Scientist: The target is a Radical SAM core domain-containing protein.

Target sequence: MNFAGYEPVDLINGEGVRCSLWVSGCSHGCRGCFNQKAWSYSYGKPFTHENVEQVLKDLSRPFVKGLTILGGEPLDPQNIDNVQNLIEKVRDVYGSSKDIMVYTGYTFEEVPLYIKNLVDIIVDGKYEINNPTTKPFRGSDNQRLWTKTASGWQSD

Starting minibinder: NNPNLSEEEKEEIRREAKELMDAYARAMRIKILREELGYPIEHPVLSDRQMEQIAELIIRILKQL

Predicted starting complex, target first:
């Protein structure tokens, strides 16, 4: 798996201070996508075990609330195993003390249960350039923000 | 000046605060350009509540000094 970028202090892509990882590779082909370079699975750099260690280190900072995984498509068949591996390593070190958020162009209903069991927050839906929104943490109004609560997953 | 902190601990707090302040400035620039000036910035919508909470966090971190 390649990654297009990494931001250890991100205030844009989720509630609180995030460590944000942009994976490479996407097959959605959304019109007006702001990161079309990241559609290529070979774009960016290889995501190595050294990169995993850096994410774990950056998450240790008390002001960091959690990890956001976005970019191309984190749940793409070519990425999902590596994304699962990263999430599991974060859970091994931090348990529930750091939350995990994923942006996906898939619908929530399409997200595999084993992924839903590993994460806390999902923003689902393809970006739609002609569907503006005022809702936080979304690019278009068709996208939903799903939060795992004690009574199950809830969307706004 | 907190006498319970080493100089190394104080410098780490200053570094953390600067990192957060720089991130806050970037997020506010995006917010202003998109919301006040109408520039087509391809970023998620920022939360006013989030920006307030981050500002309070920065203040709390600096108050440790």
């Amino acid at each position: 798996m390649n990654f297009a970028g990494y931001e250890p202090v991100d205030l844009i892509n989720g509630e609180g201070v995030r460590c944000s990882l942009w994976v490479s590779g996407c097959s959605h082909g959304c019109r007006g996508c702001f990161n079309q370079k990241a559609w290529s699975y070979s774009y960016g750099k290889p995501f190595t075990h050294e990169n995993v260690e850096q994410v774990l280190k950056d998450l240790s900072r008390p002001f960091v609330k959690g990890l956001t995984i976005l970019g191309g498509e984190p749940l793409d068949p070519q990425n999902i195993d590596n994304v699962q591996n990263l999430i599991e390593k974060v859970r091994d070190v931090y348990g529930s003390s750091k939350d995990i958020m994923v942006y996906t162009g898939y619908t929530f209903e399409e997200v595999p249960l084993y992924i839903k069991n590993l994460v806390d927050i999902i923003v689902d839906g393809k970006y739609e350039i002609n569907n503006p929104t005022t809702k936080p943490f979304r690019g278009s109004d068709n996208q939903r923000l799903w939060t795992k609560t004690a009574s199950g997953w809830q969307s706004d | 000046n907190n006498p319970n902190l080493s100089e190394e601990e104080k410098e780490e707090i200053r570094r953390e605060a600067k990192e957060l302040m720089d991130a806050y400035a970037r997020a506010m620039r995006i917010k202003i350009l998109r919301e006040e000036l109408g520039y087509p910035i391809e970023h998620p919508v920022l939360s006013d509540r989030q920006m307030e909470q981050i500002a309070e966090l920065i203040i709390r971190i600096l108050k440790q000094l």

Every structure and binding change here is a computational prediction, not an observation.

In round one, is the variant with L20V, R26M and P44F a poorer binder than the starting sequence?

Colleague: Yes, it is predicted to be far poorer. In the starting binder, first-helix Leu20 rests against target Val17 and Phe63, nearby Arg26 forms a salt bridge with target Glu7, and loop residue Pro44 nestles against target Ile12, Phe137 and Arg138. The variant cannot be placed reliably, and no single change can be blamed.

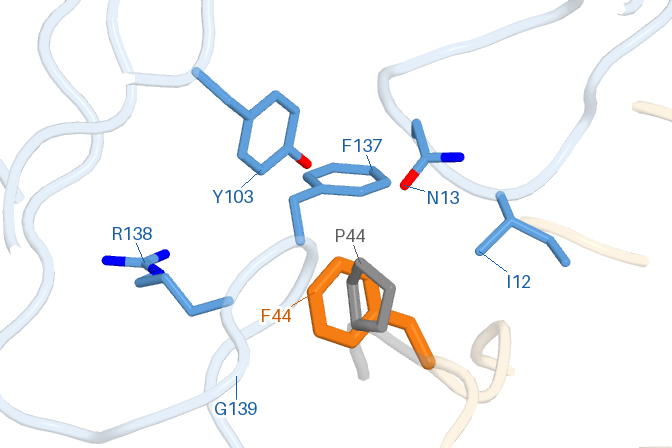
P44F near target Ile12, Phe137 and Arg138, with the old side chain gray, the new one orange and target residues blue. In every panel, a dashed line is a polar contact in that particular model; only those that persist from model to model count as bonds in the text.

Scientist: Is A23L deleterious to binding?

Colleague: Yes, severely so in the prediction. Ala23, on the binder's first helix, lies against target Leu11, and with leucine there no dependable binding position emerges. I infer that the space suits a methyl group and little more.

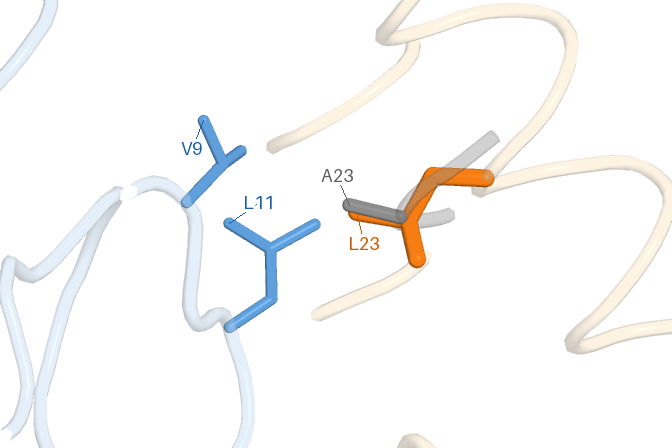
A23L beside target Val9 and Leu11.

Scientist: Might the E16D variant be expected to bind more poorly?

Colleague: Yes, poorer binding is expected. Binder Glu16, in the first helix, touches target Phe63. The shorter aspartate keeps that contact and adds a salt bridge to target Arg61. Elsewhere, though, binder Pro44 loses target Arg138, and binder Val45 loses target Thr133 and Thr134. Those losses may outweigh the new charge pair.

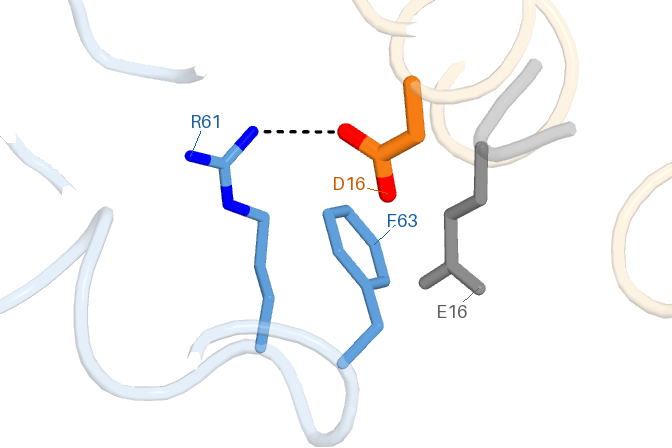
E16D with target Arg61 and Phe63.

Scientist: Is Q50S likely to be harmful?

Colleague: No, it is predicted to be about neutral. Gln50, in the binder's second helix, hydrogen-bonds to the backbone of target Leu11, Gly14 and Gly16. Serine keeps only the Gly16 bond, while binder Pro44 gains target Asn13. The full glutamine network appears dispensable.

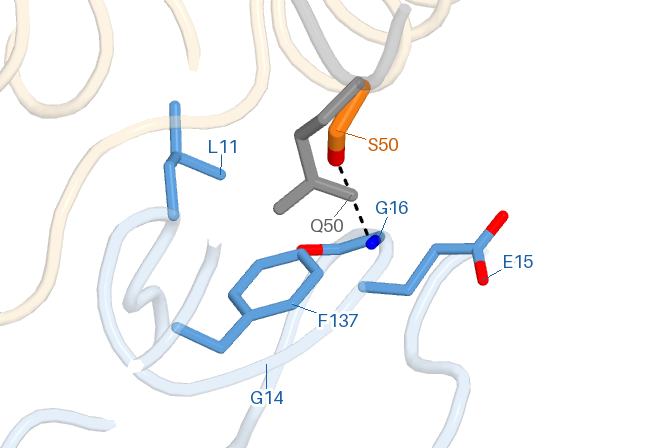
Q50S among target Leu11, Gly14, Glu15, Gly16 and Phe137.

Scientist: Does the L46V variant bind less well than the parent sequence?

Colleague: No, it is predicted to bind better, and it becomes the parent sequence. Either side chain at this binder loop position meets target Ile12, but with valine, binder Pro44 also reaches target Asn13 and Tyr103. Valine branches close to the backbone, which may help the loop settle against the target.

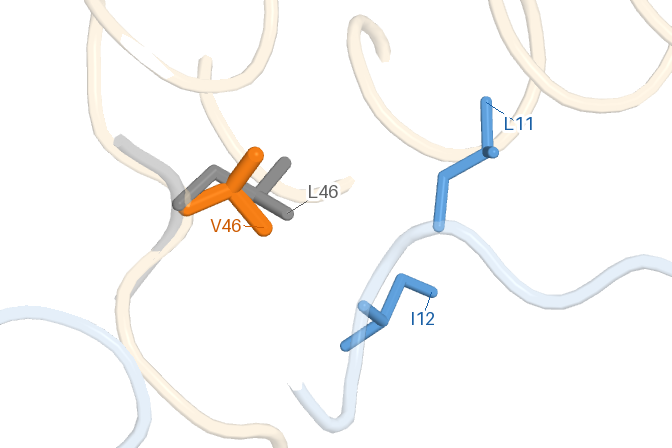
L46V next to target Leu11 and Ile12.

Scientist: Real talk, are Y24K, E42A and I54P together bad news for binding?

Colleague: Yes, predicted binding suffers badly. Binder position 24, in the first helix, only grazes target Leu11 either way. In the binder's loop, Ala42 loses glutamate's contact with target Cys33 and its hydrogen bond to the backbone of target Phe34. In the second helix, Pro54 keeps target Leu11 but loses Gly16. Proline tends to distort helices, so it is a suspect, though its effect isn't isolated.

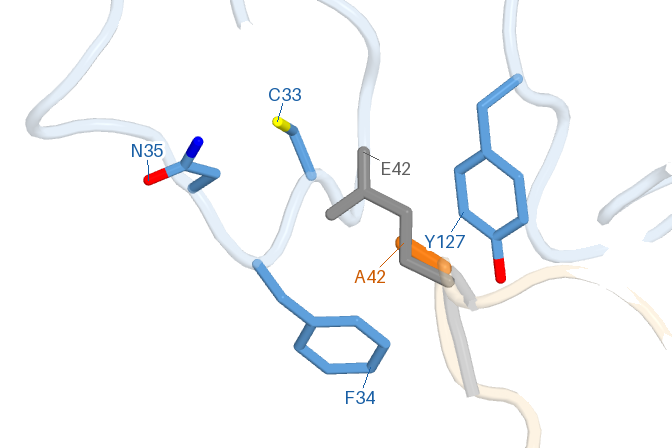
E42A near target Cys33, Phe34, Asn35 and Tyr127.

Scientist: Is the variant with R26K, P40H and H43R a poorer binder than the parent sequence?

Colleague: No, it is modelled as equivalent, and the parent sequence stays. Binder Arg26 has no steady partner in this parent, whereas Lys26 pairs with target Glu7. In the binder's loop, His40 gives up proline's contact with target Ile129, and Arg43 leans on target Phe34, where histidine made only glancing contacts nearby. The gains and losses may cancel.

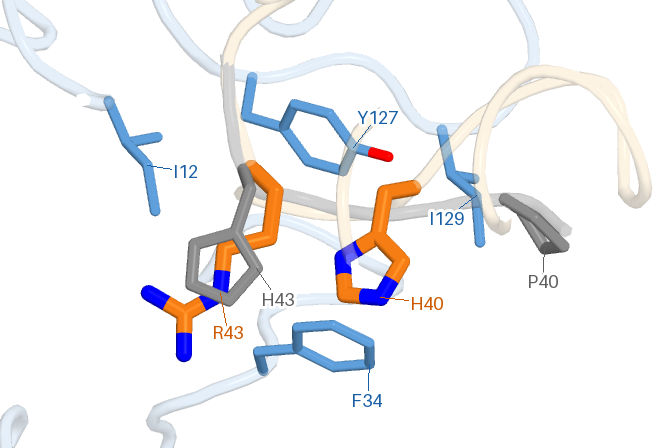
P40H and H43R with target Ile12, Phe34, Tyr127 and Ile129.

Scientist: Is I41L deleterious?

Colleague: No, it is computed to be neutral and isn't kept. Ile41, in the binder's loop, just brushes target Phe34 and Tyr127. With leucine, its backbone hydrogen-bonds to Tyr127, without evident benefit.

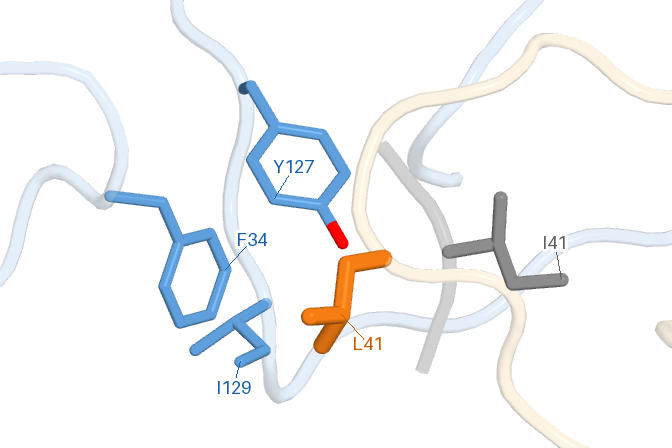
I41L near target Phe34, Tyr127 and Ile129.

Scientist: Might the variant with A23K, Y24H and A27T be expected to bind more poorly?

Colleague: Yes, much poorer binding is expected. These first-helix binder positions face target Leu11, with Ala23 directly against it and Tyr24 and Ala27 skimming it. The variant has no trustworthy placement. Crowding at position 23 would fit the A23L result, but the other changes could contribute.

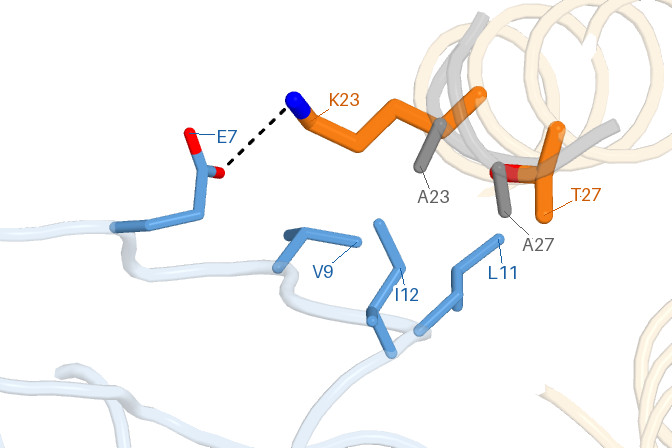
A23K and A27T facing target Glu7, Val9, Leu11 and Ile12.

Scientist: Is Y24L likely to be harmful?

Colleague: No, the prediction is neutral, so tyrosine stays. Binder Leu24 makes fuller hydrophobic contact with target Leu11, but binder Leu20 loses target Val17 and binder Leu57 loses target Phe63. Contact seems to shift around rather than improve.

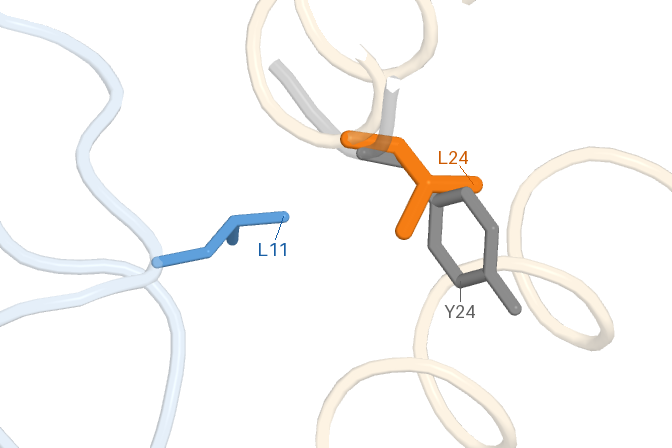
Y24L beside target Leu11.

Scientist: Does the V46I variant bind less well than the parent sequence?

Colleague: No, it is expected to bind about as well, and valine is retained. Both binder side chains sit against target Ile12. Both also branch near the backbone, unlike the original leucine, which suggests that shape matters more than size here.

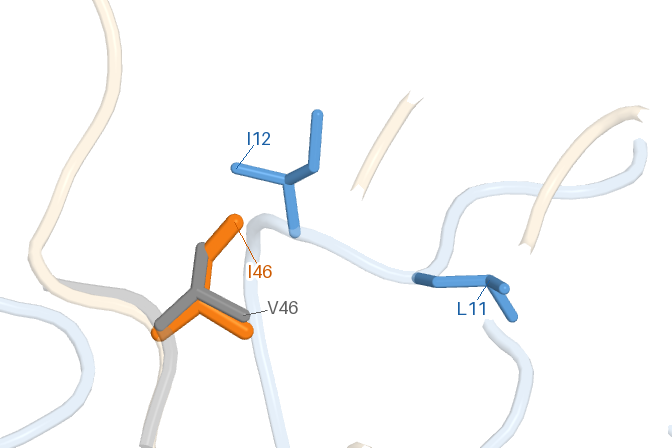
V46I next to target Leu11 and Ile12.

Scientist: Is V45T bad news for binding?

Colleague: Yes, binding suffers in the prediction. Val45, in the binder's loop, lies along target Thr133 through Pro136 and forms backbone hydrogen bonds with target Phe137 and Arg138. Threonine keeps those bonds and adds one to the Thr133 backbone, but loses its close fit against Thr133 and Pro136. The shapes are similar, so the site probably prefers a methyl to a hydroxyl.

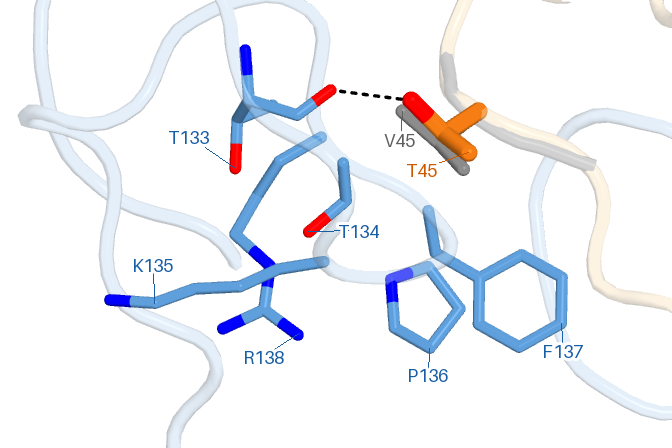
V45T along the target loop from Thr133 to Arg138.

Scientist: Is the variant with E19V, R34A and E42T a poorer binder?

Colleague: Yes, far poorer by prediction. In the binder's first helix, Val19 still meets target Val9 but forfeits glutamate's salt bridge to target Arg61, and Ala34 loses arginine's faint contacts. Binder Thr42 leaves target Phe34 and Tyr127 for the fringe of Pro132, Thr133 and Gly139. Binder Ile30 and Pro44 both lose target Ile12. The damage can't be assigned to one change.

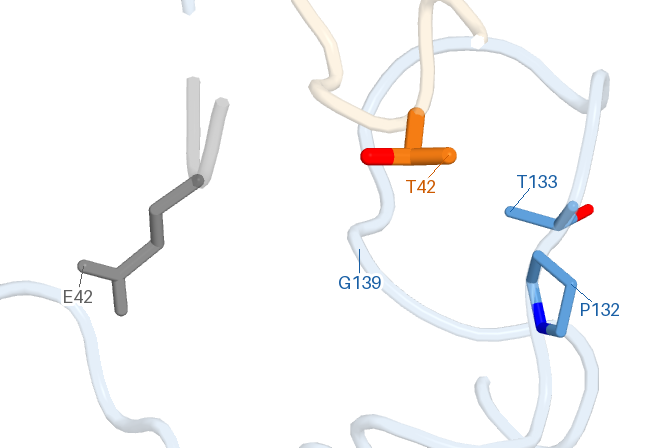
E42T near target Pro132, Thr133 and Gly139, with the old binder overlaid on the new pose.

Scientist: Is I30L deleterious?

Colleague: No, it is predicted to be neutral, and isoleucine stays. Either residue on the binder's first helix covers target Ile12, so this hydrophobic contact seems to tolerate different branching.

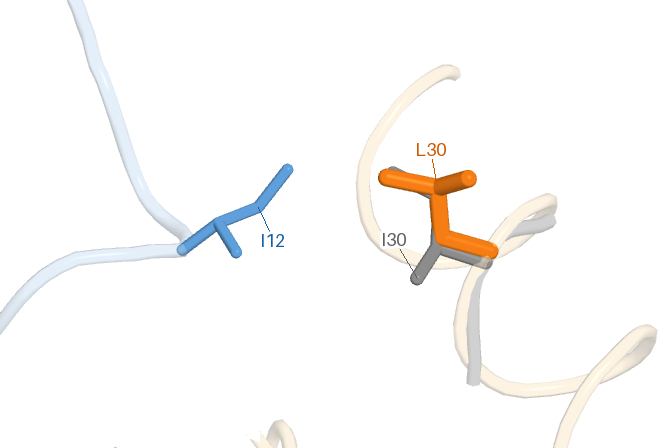
I30L against target Ile12.

Scientist: Might the E19R variant be expected to bind more poorly?

Colleague: Yes, it is expected to bind far more poorly. Binder Glu19 touches target Val9 and pairs with target Arg61. Arginine loses both interactions and puts a positive charge beside Arg61. Repulsion plausibly adds to the cost of the missing salt bridge, which the E19V variant also lacks.

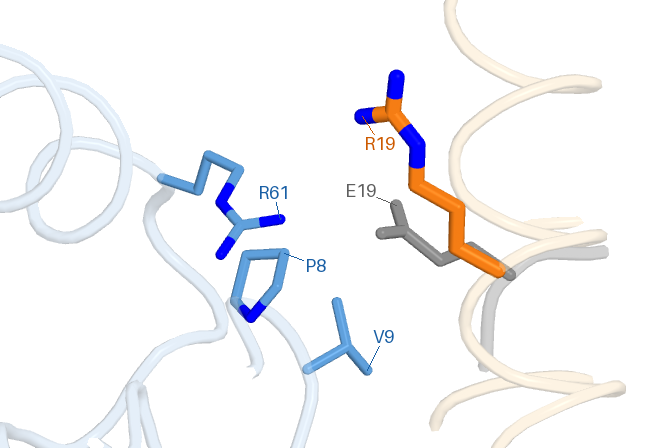
E19R near target Pro8, Val9 and Arg61.

Scientist: Are I41F, I54L and L57V together likely to be harmful?

Colleague: Yes, the prediction is that they are very harmful. Binder Ile41 is peripheral, but in the second helix Ile54 contacts target Leu11 and Gly16, and Leu57 contacts target Phe63. No reliable complex emerges, so contacts can't explain the result. Keeping every side chain hydrophobic is evidently no guarantee.

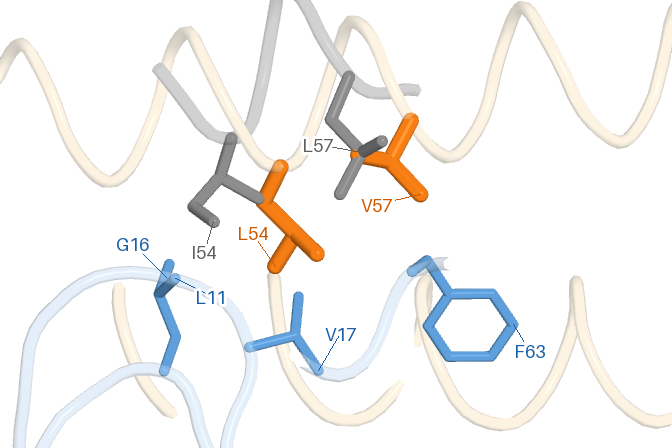
I54L and L57V with target Leu11, Gly16, Val17 and Phe63.

Scientist: Does the variant with E16D, E42G and Q50N bind less well than the parent sequence?

Colleague: No, it is predicted to bind better, and all three changes are kept. Binder Asp16 adds a salt bridge to target Arg61 while retaining Phe63. Gly42 abandons glutamate's contacts, only skimming target Phe34. Asn50 keeps hydrogen bonds to the backbone of target Leu11 and Gly16 but loses Gly14 and Phe137. Binder Ser47 now reaches Phe137, and binder Ala27 meets target Ile12. E16D alone was unfavorable in the starting sequence, so context seems to matter, and no change earns individual credit.

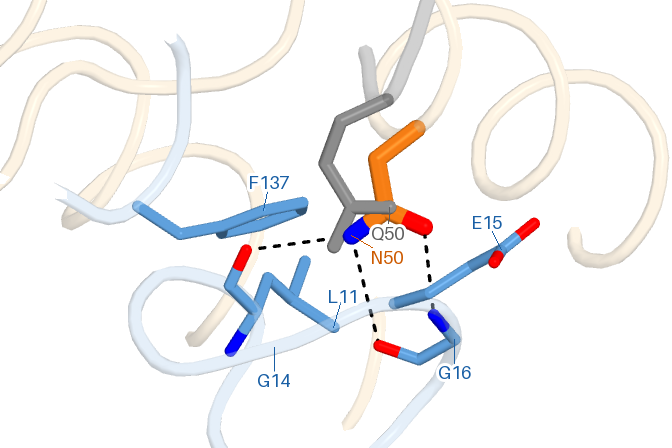
Q50N among target Leu11, Gly14, Glu15, Gly16 and Phe137.

Scientist: Which design is best overall?

Colleague: That one, combining L46V with E16D, E42G and Q50N. It is predicted to bind far better than the starting sequence, with a confidently modelled interface.

Final sequence: NNPNLSEEEKEEIRRDAKELMDAYARAMRIKILREELGYPIGHPVVSDRNMEQIAELIIRILKQL

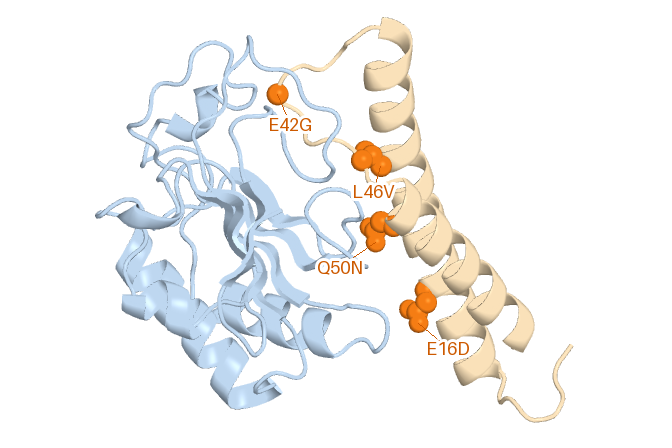
The final complex, with the target pale blue, the binder pale orange and side chains that differ from the start as orange spheres.

Scientist: What does this target want from a binder?

Colleague: The predictions favor hydrophobic cover for target Val9, Leu11, Ile12, Val17 and Phe63. The binder supplies it with a small alanine at 23, alanine at 27, isoleucine or leucine at 30, and Leu20, Ile54 and Leu57, though those last three are never varied alone. In the binder's loop, the best design keeps Pro44, a nonpolar Val45 whose backbone pairs with target Phe137 and Arg138, and valine at 46, where isoleucine does about as well.

For polar contacts, they favor glutamate at binder position 19, facing target Arg61, with Asp16 joining it only in the final combination. Binder Arg26 and Arg49 pair with target Glu7 and Glu15, and a polar residue at 50 bonds to the target backbone at Gly16. Binder positions 24 and 41 tolerate leucine, and Glu42 is dispensable in the final design.

They argue against bulk at 23, positive charge at 19, a hydroxyl at 45 and, less certainly, proline at 54. An added hydrogen bond or salt bridge does not by itself improve predicted binding, especially when hydrophobic contact is lost along the way.